# Nanobody substitutions against ribosomal protein bS20

The target was bacterial small ribosomal subunit protein bS20.

Target sequence: MANHKSALKRARQNEERRIRNRARKTRMKNVIRSLEEAIASNSRETALERLKMAVSVIDTTASRGVIHKNTASRKVARLSKRVNAL

Starting nanobody, numbered sequentially along the chain: EVQLVESGGGVVQPGRSLRLSCAASGLLILVFSMHWVRQAPGKGLEWIGNIKSNGSTNYNPSLKSLVTISRDDSTNTLYLQMNSLRAEDTAIYYCARDRWGSGSGGNFDYWGKGTLVTVSS

Folding the sequences together gives this model.
């Protein structure tokens, strides 16, 4: 009986964690898309502003363990290179 | 090619203020933690402070009331404002890039050549 209650609690906590991590990834994807729109518009000033937000969200996502640190570094480097070329 | 070039140093009287600049090219400084570090004659490196991508700043507690770090993202330039300068502030001042924003004494992978500040009457 106690093992069934513990297993159900653990399953619920795992699902809640997965939902939170998905939400964090979605926010990261949204800020990156917003930045890519500014890059496509060739608007350097807007792109710099959105890059600041994107870097903050990407780094926070990595600090919470949702993505690996190396993944965050690659995303930031690629985006930064594109903005720097505007 | 990445370059960090400090400027604004010189001879200044005690009690005066001075603003140093670090002009960056080949990289956008807003994606890094950017730091100011100084080295007084015959001494080791002393961390002054940093500014992170989100604009938050951290300072060496012994210097906190005397310095301000800021960044102009449109010109890709880092600044160090120093107030109430004393003879002990005589040093070569460097800006440095930190890959992971570790704060004091982190992994600085790029440095400028420095700018000399001499506080003397």
């Amino acid at each position: 009986m106690a093992n069934h209650k513990s297993a159900l609690k653990r399953a619920r906590q795992n699902e809640e964690r997965r939902i939170r991590n998905r939400a964090r990834k979605t926010r990261m994807k949204n800020v990156i898309r917003s930045l890519e729109e500014a890059i496509a518009s060739n608007s350097r000033e807007t792109a710099l502003e959105r890059l600041k937000m994107a870097v903050s969200v990407i780094d926070t996502t990595a600090s919470r363990g949702v993505i690996h640190k190396n993944t965050a570094s690659r995303k930031v480097a690629r985006l930064s290179k594109r903005v720097n070329a505007l | 090619e990445v370059q960090l070039v400090e400027s604004g140093g010189g001879v200044v009287q005690p009690g005066r203020s001075l603003r140093l600049s670090c002009a960056a090219s080949g990289l956008l400084i807003l994606v890094f933690s950017m730091h100011w570090v100084r080295q007084a004659p015959g001494k080791g490196l002393e961390w002054i402070g940093n500014i992170k991508s989100n604009g938050s700043t951290n300072y060496n507690p012994s210097l906190k009331s005397l310095v301000t770090i800021s960044r102009d993202d449109s010109t890709n330039t880092l600044y160090l404002q120093m107030n109430s300068l004393r003879a002990e502030d005589t040093a070569i001042y460097y800006c440095a890039r930190d890959r992971w924003g570790s704060g004091s004494g982190g992994n600085f992978d790029y440095w400028g050549k420095g700018t000399l500040v001499t506080v003397s009457s």

All structures and binding effects here were predicted from computer-generated interfaces, and none was measured.

## Candidate 1: L30V, S53M and W100Y

The L30V/S53M/W100Y variant's engagement with the target was predicted to fade. In the starting binder, Leu30 in CDR1 lay against target Leu51 and Lys52, Ser53 in CDR2 grazed target Lys52 and Val55, and Trp100 in CDR3 rested on target Lys69. The variant could not be placed reliably, so the responsible substitution was unclear. The start remained the parent sequence.

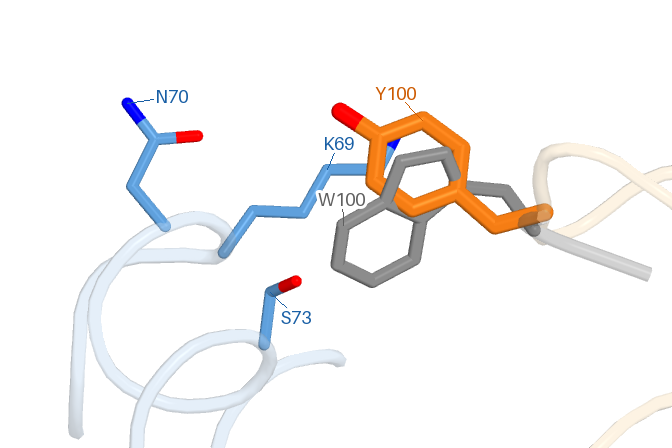
W100Y overlaid on the earlier pose, with the old side chain gray, the new one orange, and target Lys69, Asn70 and Ser73 blue. Only one of the repeated predictions is pictured each time, with dashes for its possible hydrogen bonds; the text follows the consensus of the predictions, so the two can differ.

## Candidate 2: L27Y

Note on L27Y: predicted binding went up. The CDR1 leucine had only brushed target Asn84, and the tyrosine found no lasting partner. Binder Leu28 also lost its packing against target Ser80, as did binder Val31 against target Leu51 and Val55. The contacts did not explain the gain. L27Y entered the parent sequence.

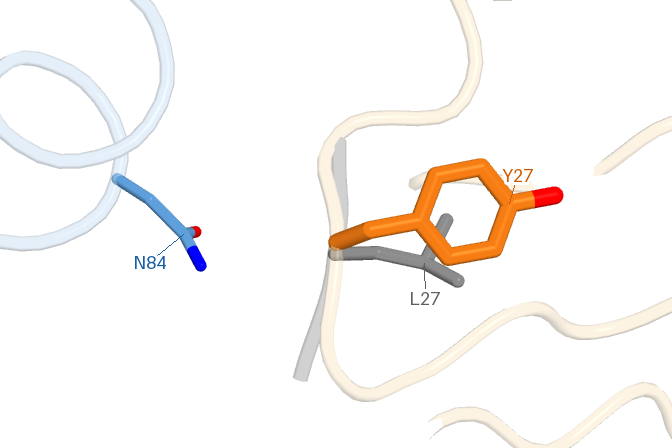
L27Y beside target Asn84.

## Candidate 3: G101L

I'd call G101L a predicted loser for binding the target. The CDR3 glycine had made no consistent contact, whereas leucine reached target Asp59, Ala72 and Val76 in a shifted pose. Binder Leu28 gained a backbone hydrogen bond to target Ser80, and binder Val31 regained target Leu51 and Val55, but binder Leu30 came away from Leu51. That loss may have outweighed the additions in this background, and the parent sequence stood.

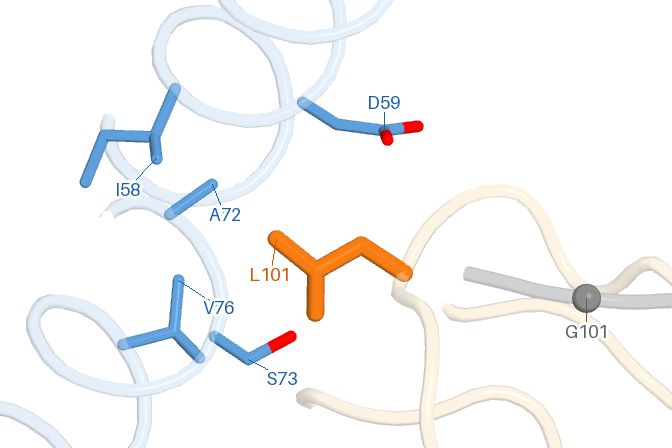
G101L near target Asp59, Ala72 and Val76, with the old binder overlaid on the new pose.

## Candidate 4: K52R, N54S and N107A

With K52R, N54S and N107A, modelled engagement weakened. Binder Asn54 in CDR2 had skimmed target Lys52 and Ser56, a touch the shorter serine did not keep. Binder positions 52 in CDR2 and 107 in CDR3 had no stable target contact before or after. So small a difference hardly identified a cause, and none of these substitutions was kept.

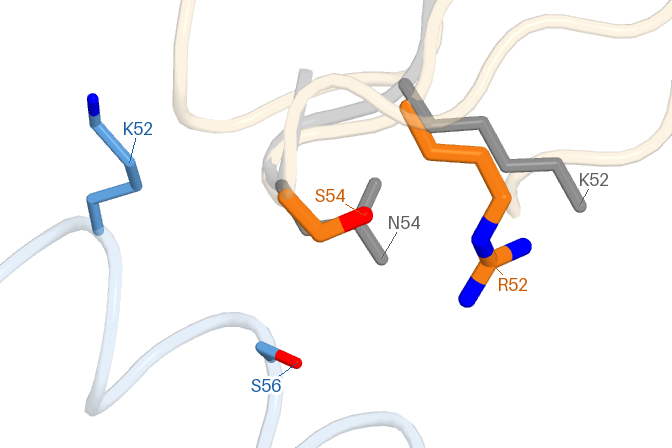
Binder substitutions N54S and K52R, with target Lys52 and Ser56.

## Candidate 5: Y27F and V31P

For Y27F with V31P, computed binding went up. Binder Phe27 merely brushed target Asn84, but Pro31 covered target Val55 and Val76, where valine had reached only Val76. Binder Leu30 picked up Val55 too. Target Lys52 lost both its salt bridge with framework Asp73 and its unfavorable proximity to binder Arg71.

Proline restricts the backbone and may have shaped CDR1 to suit this nonpolar helical surface, although the paired change could not establish that. Both substitutions joined the parent sequence.

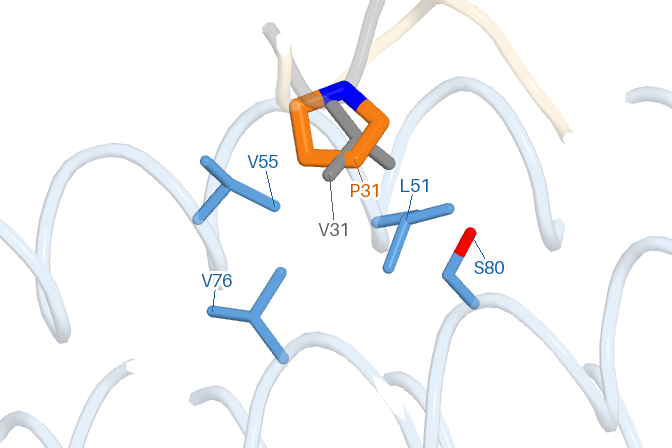
V31P with target Leu51, Val55, Val76 and Ser80.

## Candidate 6: P31A, K52R and N58D

I'd count P31A with K52R and N58D as a loss for predicted binding. Binder Ala31 only skimmed target Val55, Val76 and Ser80, and neighboring Leu30 lost Val55. Binder positions 52 and 58 in CDR2 had no regular target partner in either form. Loosened CDR1 packing was the most visible possible cause, and the parent sequence was retained.

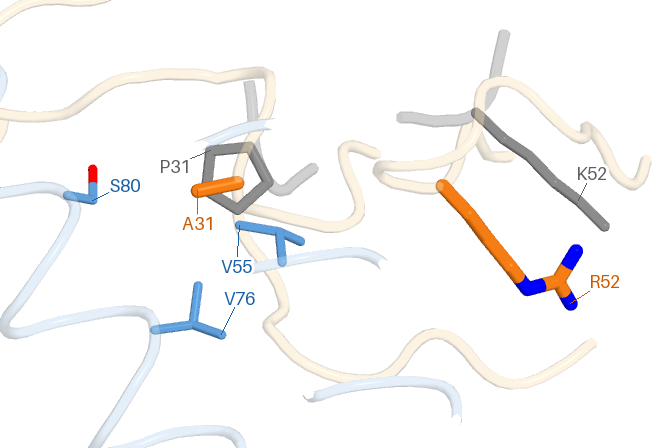
P31A and K52R, with target Val55, Val76 and Ser80.

## Candidate 7: P31A

The P31A variant's engagement was predicted to fade sharply. Again, the proline's packing against target Val55 and Val76 gave way to glancing contact, and binder Leu30 lost Val55. A restored salt bridge between binder Asp73 and target Lys52 did not compensate.

This candidate isolated position 31, suggesting that the ring's bulk or rigidity mattered in this pose. The contacts did not explain why the previous combination suffered less. Pro31 stayed.

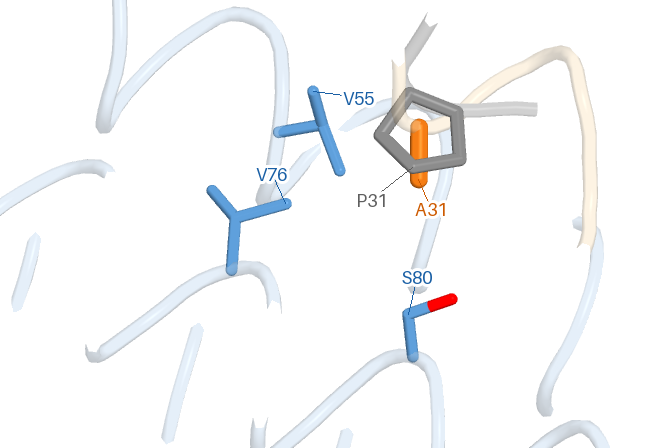
P31A facing target Val55, Val76 and Ser80.

## Candidate 8: L30F and R99S

Note on L30F with R99S: predicted binding went far down, and the pair was dropped. Binder Leu30 had nestled against target Leu51, Lys52 and Val55, while Arg99 in CDR3 had formed a salt bridge with target Asp59 and leaned on Val76. No dependable pose emerged for the variant. Serine could not supply the charge, and phenylalanine may have fitted poorly, but their effects could not be separated.

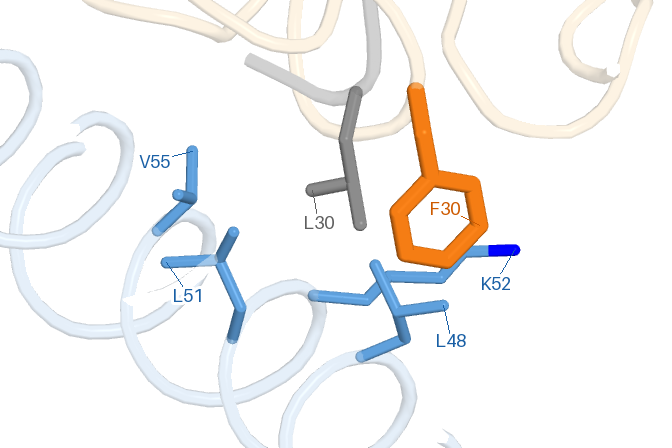
L30F among target Leu48, Leu51, Lys52 and Val55.

## Candidate 9: P31V and K52R

I'd call P31V with K52R a loser for modelled binding. Binder Val31 met target Leu51 instead of Val55 and Val76, and binder Leu30 again lost Val55. Binder Arg52 found no steady partner, while framework Asp73 regained its salt bridge to target Lys52. A similarly sized nonpolar side chain apparently could not reproduce proline's fit, and the parent sequence was unchanged.

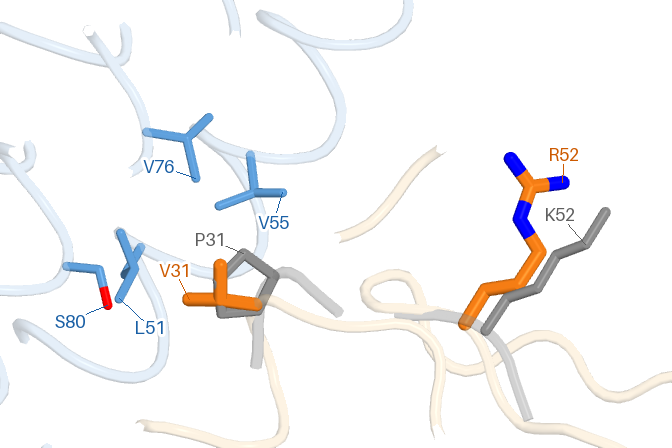
P31V and K52R, with target Leu51, Val55, Val76 and Ser80.

## Candidate 10: L28T and R99M

The L28T/R99M variant's expected engagement fell steeply. Binder Leu28 had covered target Leu48, Val83 and Asn84, a largely nonpolar patch probably less suited to a small, polar threonine. Methionine at binder position 99 kept much of arginine's length but lacked the charge that paired with target Asp59. Either loss could have mattered, and the variant's placement was too uncertain to tell. Neither substitution was kept.

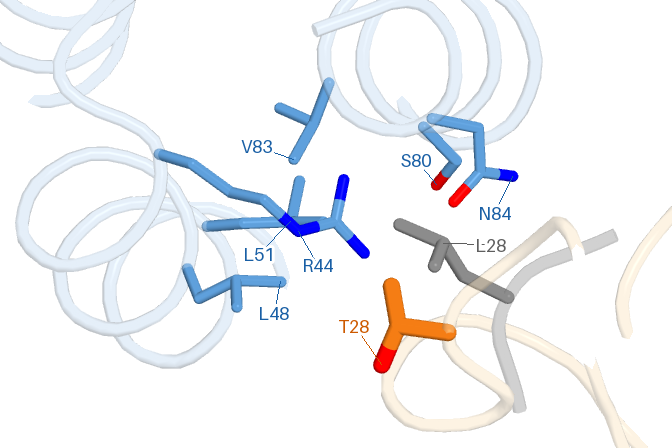
L28T near target Leu48, Ser80, Val83 and Asn84.

## Candidate 11: G26E and R99K

For G26E with R99K, predicted binding went down. Binder position 26 in CDR1 grazed target Asn84 as either residue. Binder Lys99, however, held neither arginine's salt bridge to target Asp59 nor its packing against Val76. Positive charge alone seemed insufficient, perhaps because lysine lacks arginine's reach and broad guanidinium group. The parent sequence stood.

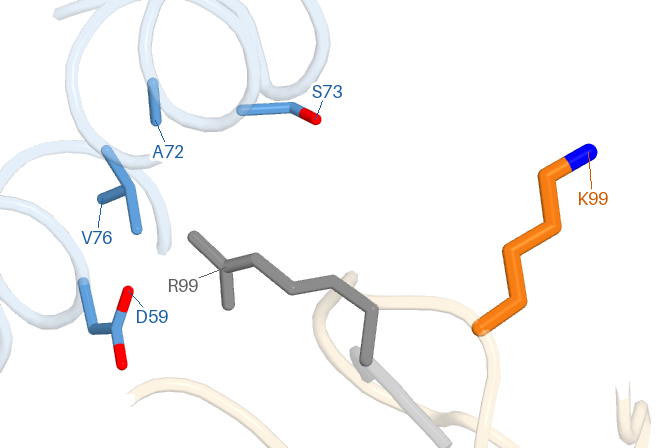
R99K with target Asp59, Ala72, Ser73 and Val76.

## Candidate 12: L30F and P31V

I'd rate L30F with P31V a predicted loss. Binder Phe30 kept target Leu51 and Lys52 but traded Val55 for Leu48, and binder Val31 sat against target Ser80 instead of Val55 and Val76. Framework Asp73 gained packing and a salt bridge with target Lys52. Leaving the target's valines plausibly cost more than those additions returned, and the pair was discarded.

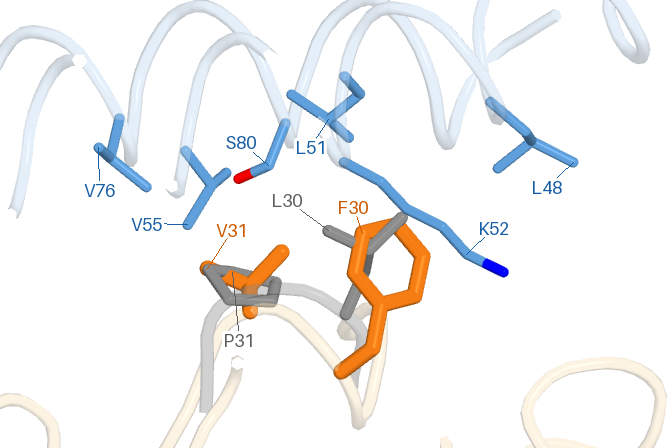
L30F and P31V with target Leu48, Leu51, Lys52, Val55, Val76 and Ser80.

## Candidate 13: K52R and S102R

The K52R/S102R variant's engagement was predicted to remain about steady. Binder Ser102 in CDR3 had lacked a lasting contact, whereas Arg102 lay against target Asp59 and formed a salt bridge. Binder Arg52 stayed unengaged. The cost of desolvating and ordering an arginine may have cancelled the new attraction. The parent sequence was retained.

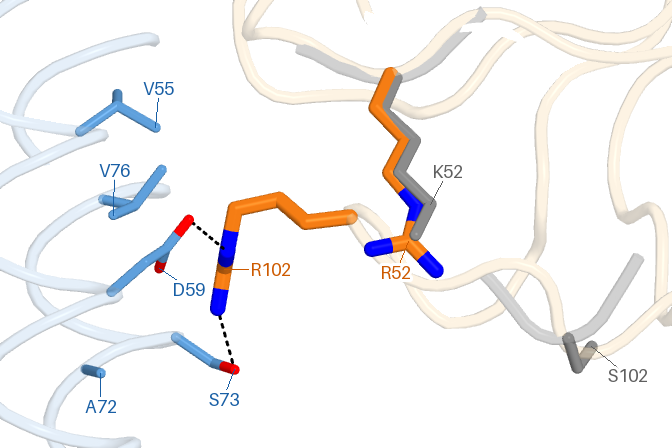
S102R and K52R with target Val55, Asp59 and Val76, the old binder overlaid on the new pose.

## Candidate 14: S53H and W100R

Note on S53H with W100R: computed binding went up. Binder His53 settled against target Lys52 and Val55, which serine had only grazed. Binder Trp100 had contacted target Asp59, Lys69 and Ala72 and hydrogen-bonded to Ser73. Arginine replaced these with a salt bridge to Asp59 and packing against Val76.

Although binder Leu30 lost target Val55, fuller CDR2 packing, the new charge pair or both apparently outweighed that. Both substitutions entered the parent sequence.

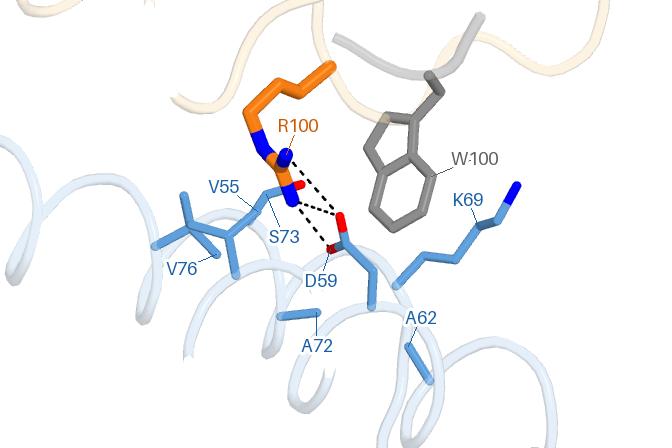
W100R with target Asp59, Lys69, Ala72, Ser73 and Val76.

## Candidate 15: F27Q, L28S and L30F

I'd call F27Q with L28S and L30F a heavy loser for predicted binding. Binder Phe27 had only brushed target Asn84, but Leu28 had covered target Leu48, Val83 and Asn84, and binder Leu30 had met target Leu48, Leu51 and Lys52. The variant had no trustworthy placement. Making one leucine small and polar while enlarging the other probably disrupted the hydrophobic fit, and the set was rejected.

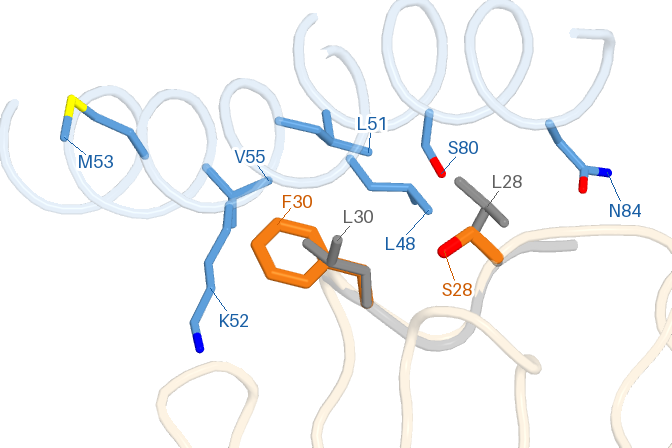
L30F and L28S overlaid on the earlier pose, with target Leu48, Leu51, Lys52 and Asn84.

## Candidate 16: P31A, R100W and G101L

With P31A, R100W and G101L, engagement was predicted to intensify. The pose shifted, and binder Leu101 lay across target Asp59, Ala72 and Val76, whereas glycine had merely skimmed Lys69. Binder position 100 gave up target Asp59 and Val76, with tryptophan resting on Lys69 and Asn70.

Binder Ala31 kept only light contacts, but neighboring Phe32 gained target Val76 and Ala77, and binder Leu28 gained a backbone hydrogen bond to target Ser80. Binder Leu30 and His53 released target Leu48 and Lys52, respectively.

P31A and G101L had each lost alone in earlier backgrounds. Here, Leu101 and Phe32 may have covered target Val76 well enough to make proline dispensable. All three substitutions were carried forward.

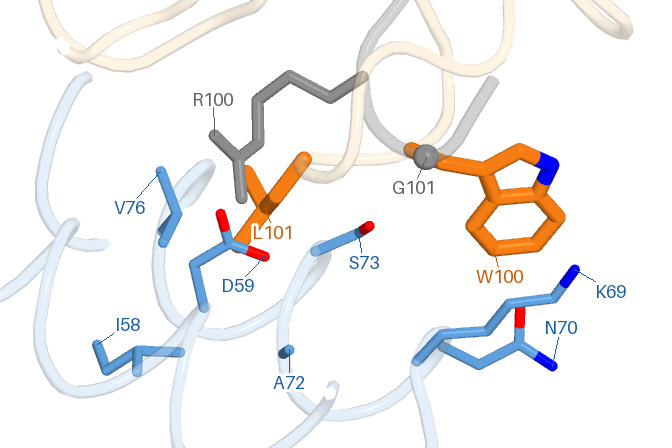
R100W and G101L with target Asp59, Lys69, Asn70, Ala72 and Val76.

## Candidate 17: H53N and W100D

For H53N with W100D, predicted binding went down. Binder Asn53 preserved histidine's contact with target Val55 and hydrogen bond to Asp59, but not its packing against Asp59. Binder Asp100 stayed on target Lys69 and added a salt bridge while losing Asn70, and binder Leu101 gained target Ser73. The lost ring surfaces may have been worth more than the charge pair. Neither substitution was kept.

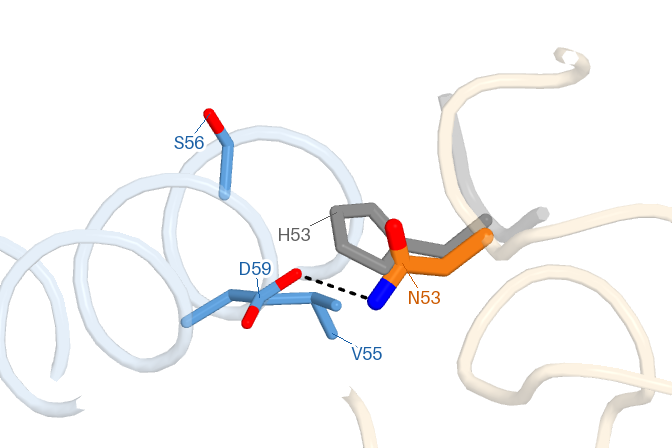
H53N beside target Val55, Ser56 and Asp59.

## The best design: L27F, V31A, S53H and G101L

Candidate 16 was the best overall, with a confidently modelled interface and predicted binding far better than the start's.

Final sequence: EVQLVESGGGVVQPGRSLRLSCAASGFLILAFSMHWVRQAPGKGLEWIGNIKHNGSTNYNPSLKSLVTISRDDSTNTLYLQMNSLRAEDTAIYYCARDRWLSGSGGNFDYWGKGTLVTVSS

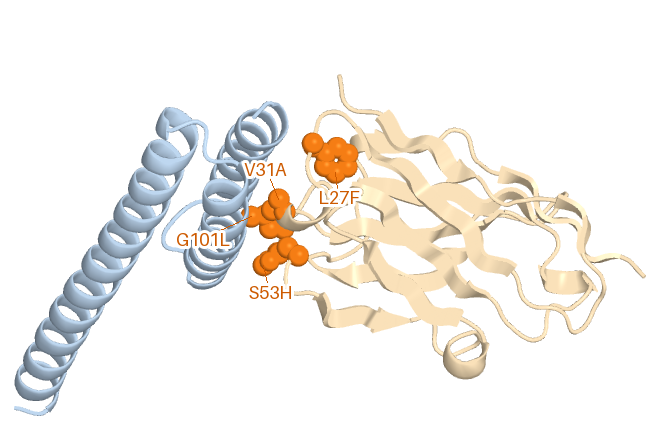
The whole final complex, with the target pale blue, the binder pale orange and side chains that differ from the start as orange spheres.

The predictions favored nonpolar coverage of the target's helices. In CDR1, that meant Leu28 against target Val83 and Asn84, Leu30 against target Leu51 and Lys52, and aromatic Phe32 over target Val76, Ala77 and Ser80. In CDR3, it meant bulky Trp100 on target Lys69 and Asn70, with Leu101 across target Asp59, Ala72 and Val76.

Polar contacts accompanied that packing. Binder His53 both covered target Val55 and hydrogen-bonded to Asp59, and framework Asp73 paired with target Lys52. Backbone hydrogen bonds linked binder Leu28 and Arg99 to target Ser80 and Ser73, respectively.

The predictions disfavored replacing binder Leu28, Leu30 or Arg99, or shrinking His53 and Trp100, though that evidence came from combined substitutions. An added salt bridge was no guarantee of improvement. Binder positions 31 and 101 depended on context: the predictions favored proline and glycine in the earlier backgrounds, and alanine and leucine alongside His53 and Trp100 in the shifted pose, with target Val76 covered either way.